A Binder for a DUF5678 Domain: Mutations at One Interface

A phenylalanine is the landmark of this site. It sits in a loop on the target's surface, and a methionine and a lysine from a nearby helix help to form the patch around it. A binder that covers this patch must offer something greasy to the ring while coping with the charged residues close by. The target is a DUF5678 domain-containing protein from a viral metagenome, and the binder is a minibinder of 90 residues.

Target sequence: MIGLSKSAIATAEEEFNKLRYILQKKFPNHYVVIDPYSKAYFTGPTLGEAMRTAKNKYPEKEFVCFKLDSDTALTFK

Starting binder sequence: MKKLYIIMRPGLPSYKEEIDLVYKIMEKIDPYLETNPELLKKLIKVINARTEEEFEEYKKELIEELKKFLETHNVDESVKKVIEKFIKLQ

Modelled complex:
Amino acid sequence: MIGLSKSAIATAEEEFNKLRYILQKKFPNHYVVIDPYSKAYFTGPTLGEAMRTAKNKYPEKEFVCFKLDSDTALTFK
Amino acid sequence: MKKLYIIMRPGLPSYKEEIDLVYKIMEKIDPYLETNPELLKKLIKVINARTEEEFEEYKKELIEELKKFLETHNVDESVKKVIEKFIKLQ
């Protein structure tokens, strides 16, 4: 079993940082689930819903999950 | 980094019903997850289990944590029912 690499996780973090300002306005305080390779993402109002949505569409992929918060404007550079 | 991230792996196909219930529990108790990190950790471990042996071990740990959660929180009956269904599912 091979898990996500440190570089894949860093890529997911980078993608999350690019998306978080826009997504926080559209989906305040939702969760974001990111595929670090394709950069596809899914959102949901709860962690479980966001994860299920991603899992249902791509059951064999690994993802990195983040929570949007009200501080996105301060961390979006 | 300012926020924790969660890695999500493929779930075991033979435990689909149990895993579906874990997702439903996570949905219903979402407001409590940030203040109950051990519960969140054990929910994720069950979802991410890679072998049947891991799944059964993590399920036992999760059941214990869910029982503690019910003892320490006053939740809606609908939330309690989903949790109890998972505990009883085997």

The phenylalanine is the target's F63, and its neighbors are M51 and K55. In the starting design the binder's M8 packed against all three, and its backbone paired with that of F63. M8 belongs to an extended stretch, residues 3 to 10, that ran along the target's strands and loops, while the binder's first helix lay near the target's T46 to R52. The structures are computed models, and the changes in binding are likewise a computer's scoring of predicted interfaces, not laboratory measurements.

The first mutant carried E34->D. E34, in the binder's first helix, formed a salt bridge with the target's K67. The mutation is predicted to leave binding about the same, so the starting design remained the incumbent. D34 only grazed K67 and Y31. Aspartate keeps the negative charge on a shorter side chain, which probably explains the looser contact.

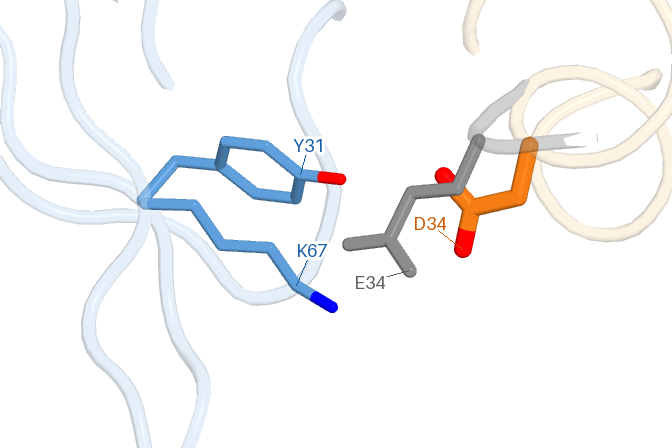
E34->D in close-up, with the old side chain in gray, the new one in orange and the target's Y31 and K67 in blue. Throughout, dashed lines are the polar contacts of just the one model drawn; a bond that most other predictions lack is treated as absent in the text.

The same position was then changed by E34->H, again replacing the partner of the target's K67. Predicted binding was once more nearly level, and the incumbent stayed. H34 had no steady contact with the target, and the binder's I7 no longer packed on the target's L4. Since neither mutation cost much, the salt bridge to K67 probably contributes little in the model.

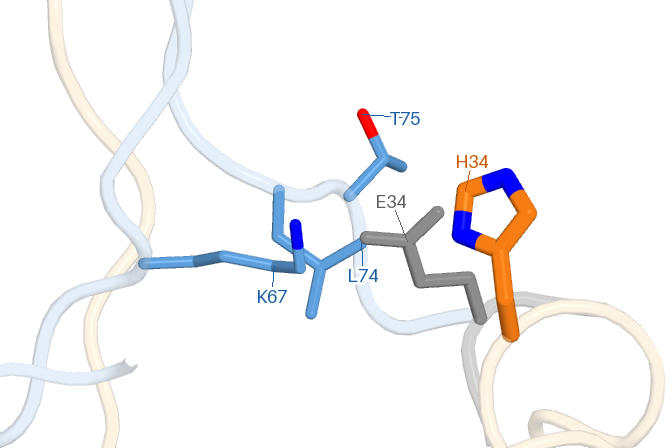
E34->H in close-up, with the target's K67, L74 and T75.

Next came M8->Y, at the residue that covered the target's M51, K55 and F63. This mutant is predicted to bind far worse, and it was dropped. The model could not place the new side chain with confidence, so no contacts can be compared. Tyrosine is bulkier than methionine and carries a polar hydroxyl, and either feature may suit this patch poorly.

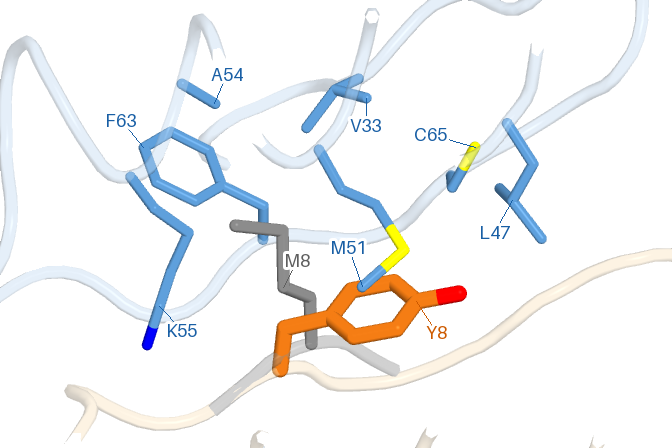
M8->Y in close-up, with the target's V33, L47, M51, A54, K55, F63 and C65.

K3->H altered the start of the extended stretch, where K3 packed on the target's D69 and formed a salt bridge with it. The modelled interaction was about as strong as before, and the incumbent stood. H3 turned to other partners, packing on F16 and F66 and hydrogen-bonding to N17, while the binder's I7 lost its contact with L4. The new contacts may have made up for the lost charge pair.

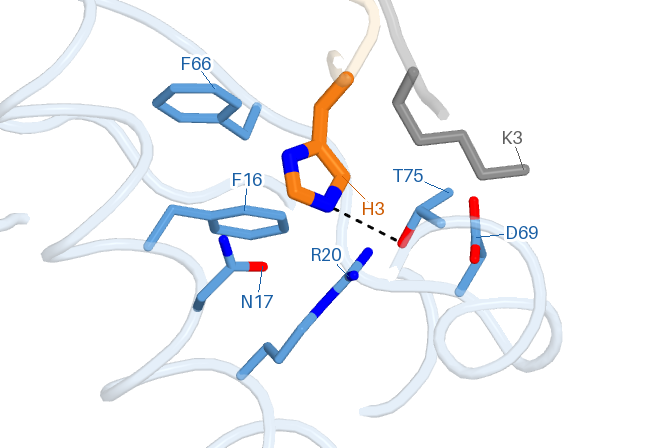
K3->H in close-up, with the target's F16, N17, R20, F66, D69 and T75.

In the R9->M mutant, the residue replaced was an arginine that packed on the target's E62 and formed a salt bridge with it. Binding is predicted to hold roughly steady, which left the incumbent in place. M9 still packed on E62 and added G3. A nonpolar side chain seems able to stand in for the charge pair here.

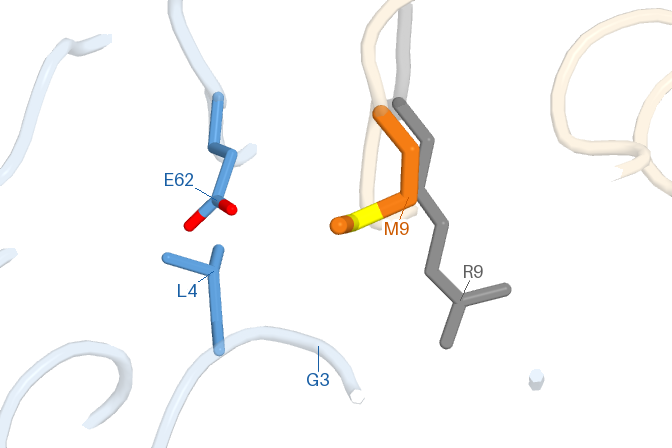
R9->M in close-up, with the target's G3, L4 and E62.

L4->Q replaced a binder residue that did little more than brush the target's C65. The mutation is predicted to improve binding, and the mutant became the incumbent. Q4 made light contact with C65, F66, L74, T75 and F76, although the salt bridge between the binder's R9 and E62 was lost from the model. A polar side chain may suit a position where leucine had found little to pack against.

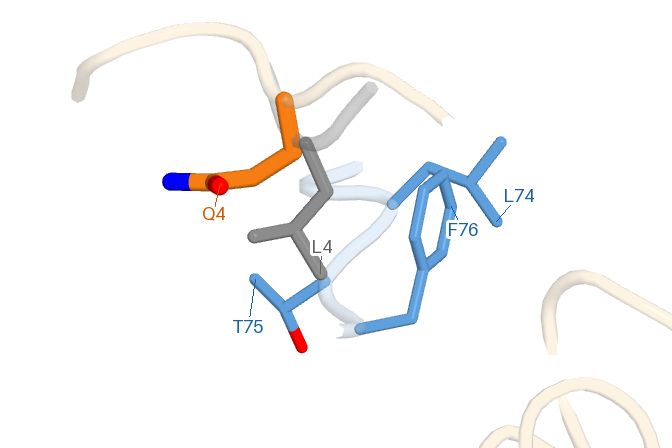
L4->Q in close-up, with the target's L74, T75 and F76.

With Q4 in place, I6->V was tried. I6 packed on the target's F76, and its backbone paired with that of C65. The mutant is predicted to bind worse and was not kept. V6 held the backbone pairing but lost the packing on F76. Valine is slightly smaller than isoleucine, so it probably fills less of the space beside that ring.

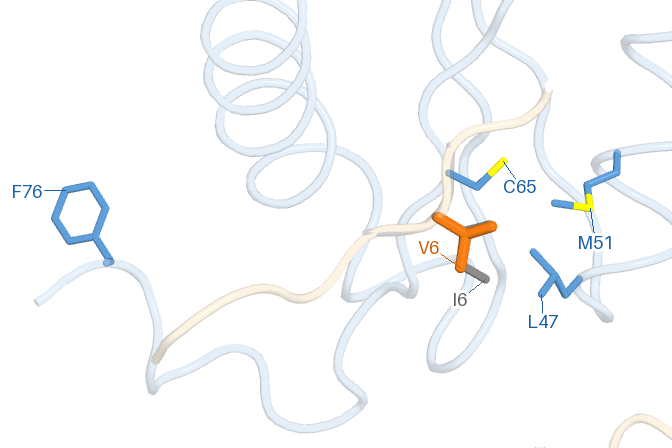
I6->V in close-up, with the target's L47, M51, C65 and F76.

M8->L returned to the patch around F63, where M8 still packed on M51, K55 and F63 and paired through its backbone with F63. The modelled interaction became far stronger, and this mutant, carrying both Q4 and L8, became the incumbent. L8 kept every one of those contacts, so they do not explain the size of the gain. Changes appeared nearby: K3 packed on the target's T75, the backbone of Q4 paired with that of F76, and Y5 exchanged V64 and F66 for A73. Leucine is nonpolar like methionine but differs in shape, and that may suit the patch better.

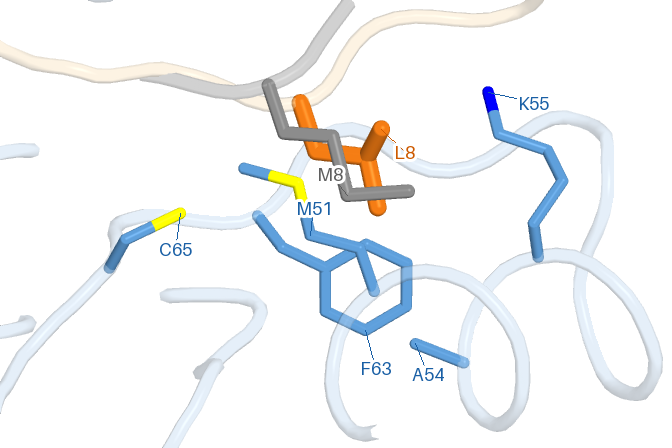
M8->L in close-up, with the target's M51, A54, K55, F63 and C65.

The I7->W mutant changed a residue that packed on the target's L4 and V64. Binding is predicted to be impaired, and the incumbent was retained. W7 kept L4 and picked up G3 and E62, but it lost V64, and the salt bridge from R9 to E62 disappeared. Tryptophan is much larger than isoleucine and may crowd this part of the interface.

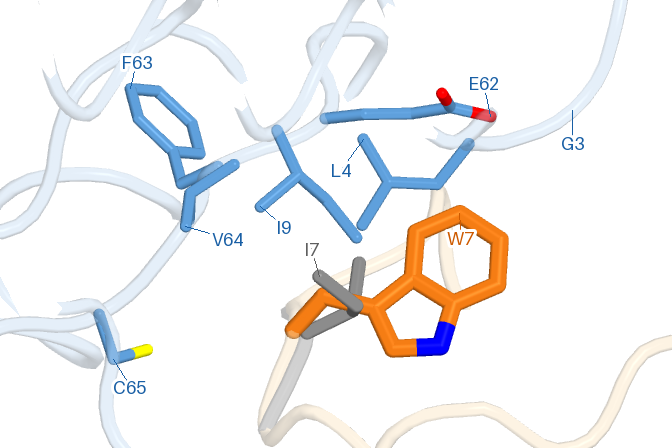
I7->W in close-up, with the target's G3, L4, I9, E62, F63, V64 and C65.

N74->D lay in a binder loop with no steady contact with the target. Predicted binding barely moved, and the incumbent was unchanged. D74 made no steady contact either, so the added negative charge probably sits too far from the target to matter.

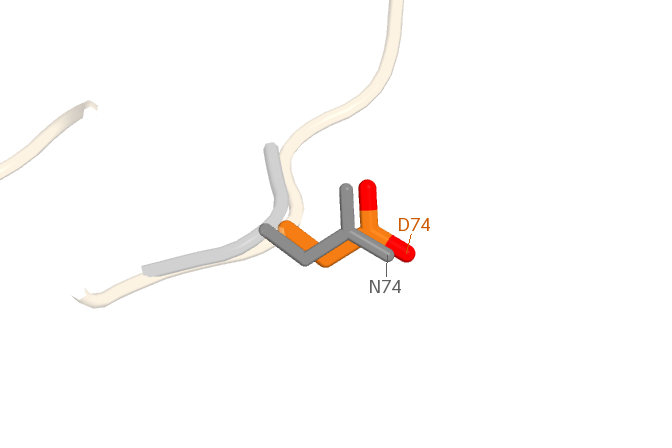
N74->D in close-up, with no target residue close enough to be drawn.

E18->Q removed a negative charge from the binder's first helix, again at a residue without steady target contact. The mutant is predicted to bind about as well as the incumbent, which was kept. Q18 touched nothing on the target, which is consistent with the flat result.

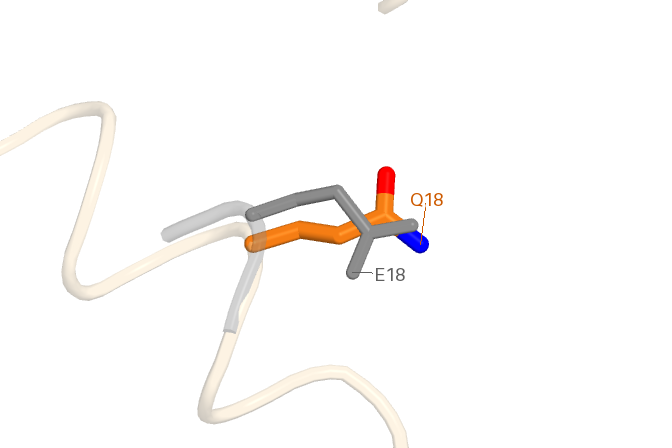
E18->Q in close-up, with no target residue close enough to be drawn.

E54->I swapped a charged residue for a greasy one in the binder's third helix, also away from steady target contact. It is predicted to weaken binding greatly, and it was set aside. I54 gained no steady contact, but the extended stretch rearranged: K3 lost T75, the backbone pairing of Q4 with F76 broke, and Y5 gave up A73 for V64. The contacts do not show why a change at position 54 should have this effect.

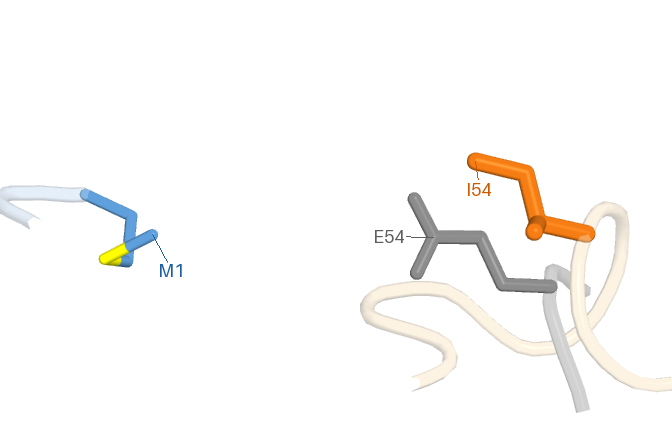
E54->I in close-up, with the target's M1.

D30->E lengthened an acidic side chain in the first helix. D30 packed on the target's T46 and hydrogen-bonded to the backbone of L47. The mutant is predicted to bind far worse, and the incumbent remained. E30 kept both contacts and added packing and a hydrogen bond to Y31, yet K3 lost T75 and Q4 lost its contacts with F76. The extra length may disturb the fit, though the local contacts alone would not have suggested so large a loss.

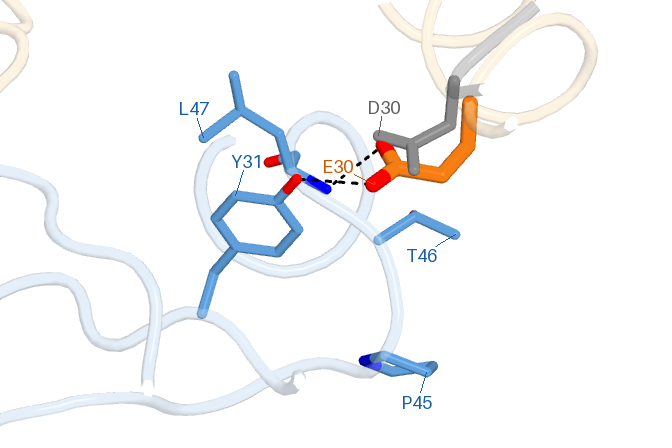
D30->E in close-up, with the target's Y31, P45, T46 and L47.

Y5->S cut back an aromatic residue that packed on the target's I9, A73 and T75. The modelled interaction became weaker, and the mutation was rejected. S5 only skimmed that area, and Q4 no longer packed on F76, although I7 gained I9. Serine is small and polar, so the likely cost is the lost bulk of the tyrosine ring.

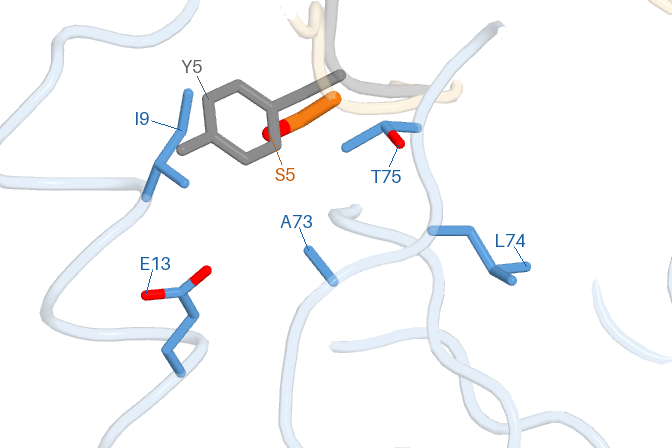
Y5->S in close-up, with the target's I9, E13, A73, L74 and T75.

K3->R kept the positive charge at position 3, where K3 now packed on the target's T75. Even so, binding is predicted to be much worse, and the incumbent held. R3 hydrogen-bonded to N17 but came close to the target's R20, while Q4 lost its backbone pairing with F76 and Y5 lost A73 and T75. Repulsion between the two arginines may be part of the cause.

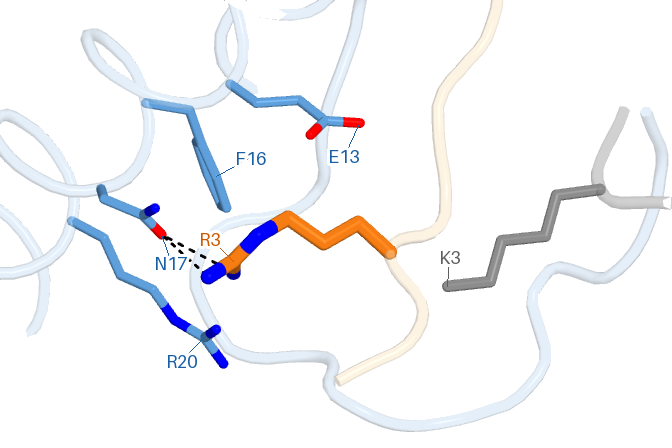
K3->R in close-up, with the old binder laid onto the new pose and the target's E13, F16, N17 and R20.

Q4->E put a negative charge where Q4 packed on the target's F76 and paired with its backbone. No real change in binding is predicted, and the incumbent stayed. E4 kept both contacts, so the added charge appears to be tolerated.

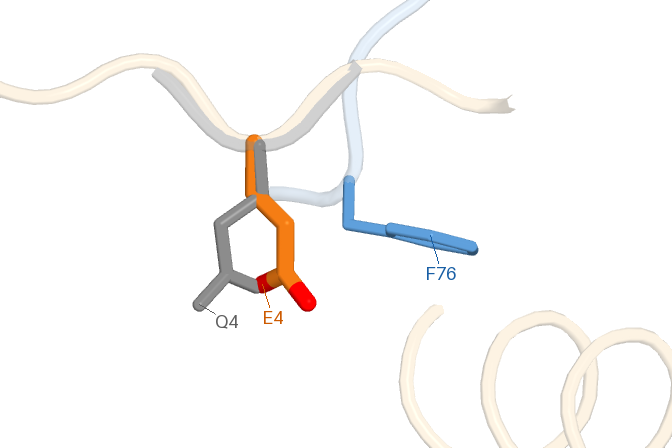
Q4->E in close-up, with the target's F76.

R9->E reversed the charge of a residue that packed on the target's E62, formed a salt bridge with it and used its backbone to hydrogen-bond to K55. The mutant is predicted to bind worse and was discarded. E9 kept the backbone bond, but it now faced E62 with a like charge, and both K3 and Q4 lost contacts with the target. Repulsion between the two glutamates is a likely reason, since the uncharged M9 had been tolerated earlier.

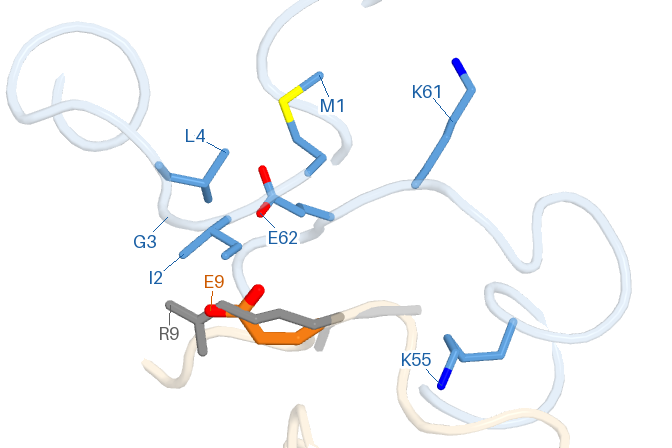
R9->E in close-up, with the target's M1, I2, G3, L4, K55, K61 and E62.

P10->D changed a proline that packed on the target's E60. Binding is predicted to be weakened, and the incumbent was kept. D10 still packed on E60, but the salt bridge between R9 and E62 was lost. A new acid among the target's acidic side chains is probably unfavorable.

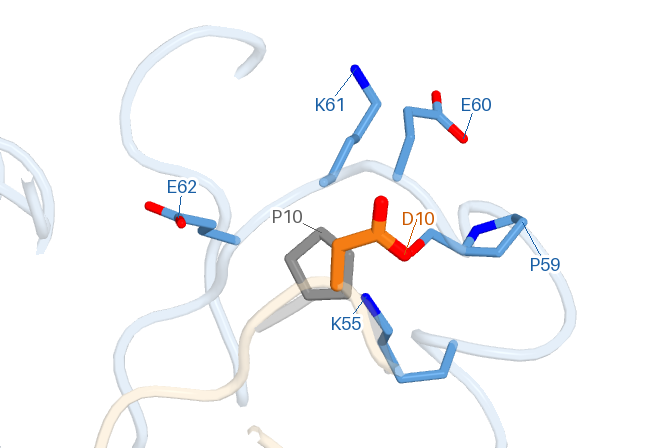
P10->D in close-up, with the target's K55, P59, E60, K61 and E62.

The best design was therefore the starting binder with L4->Q and M8->L, and it is predicted to bind far better than the start.

Final binder sequence: MKKQYIILRPGLPSYKEEIDLVYKIMEKIDPYLETNPELLKKLIKVINARTEEEFEEYKKELIEELKKFLETHNVDESVKKVIEKFIKLQ

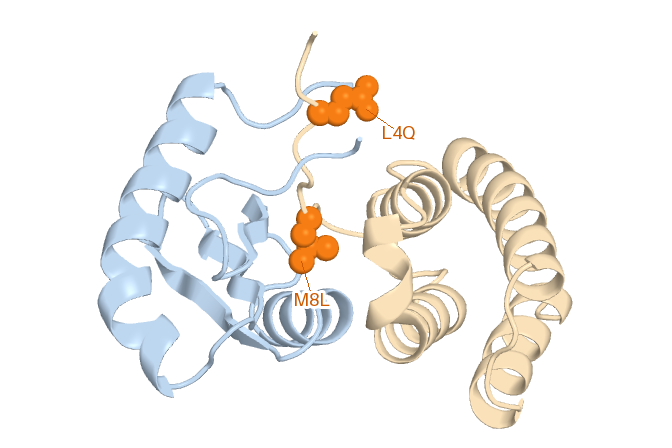
The whole final complex, with the target in pale blue, the binder in pale orange and the side chains that differ from the start as orange spheres.

For this target, the predictions favor a binder whose extended stretch carries much of the interface. At position 8, beside F63, M51 and K55, they favor leucine over methionine and strongly disfavor tyrosine. Isoleucine is preferred to the smaller valine at position 6 and to the larger tryptophan at position 7, while position 5 favors an aromatic tyrosine over serine. Position 4 does better with glutamine than with leucine, and glutamate serves about as well as glutamine.

Charge matters most near the target's acidic E60 and E62. Position 9 accepts arginine or methionine but not glutamate, and position 10 favors proline over aspartate. Lysine suits position 3. Histidine matched it in the starting design, but arginine did much worse in the later one, so the two results come from different backgrounds. In the first helix, aspartate is strongly preferred to glutamate at position 30, whereas position 34 is tolerant. Glutamate at position 54 is best left alone, for reasons the contacts do not reveal. The helix residues Y23, M26 and E27 also touch the target in the final model, but they were never varied, so their importance remains untested.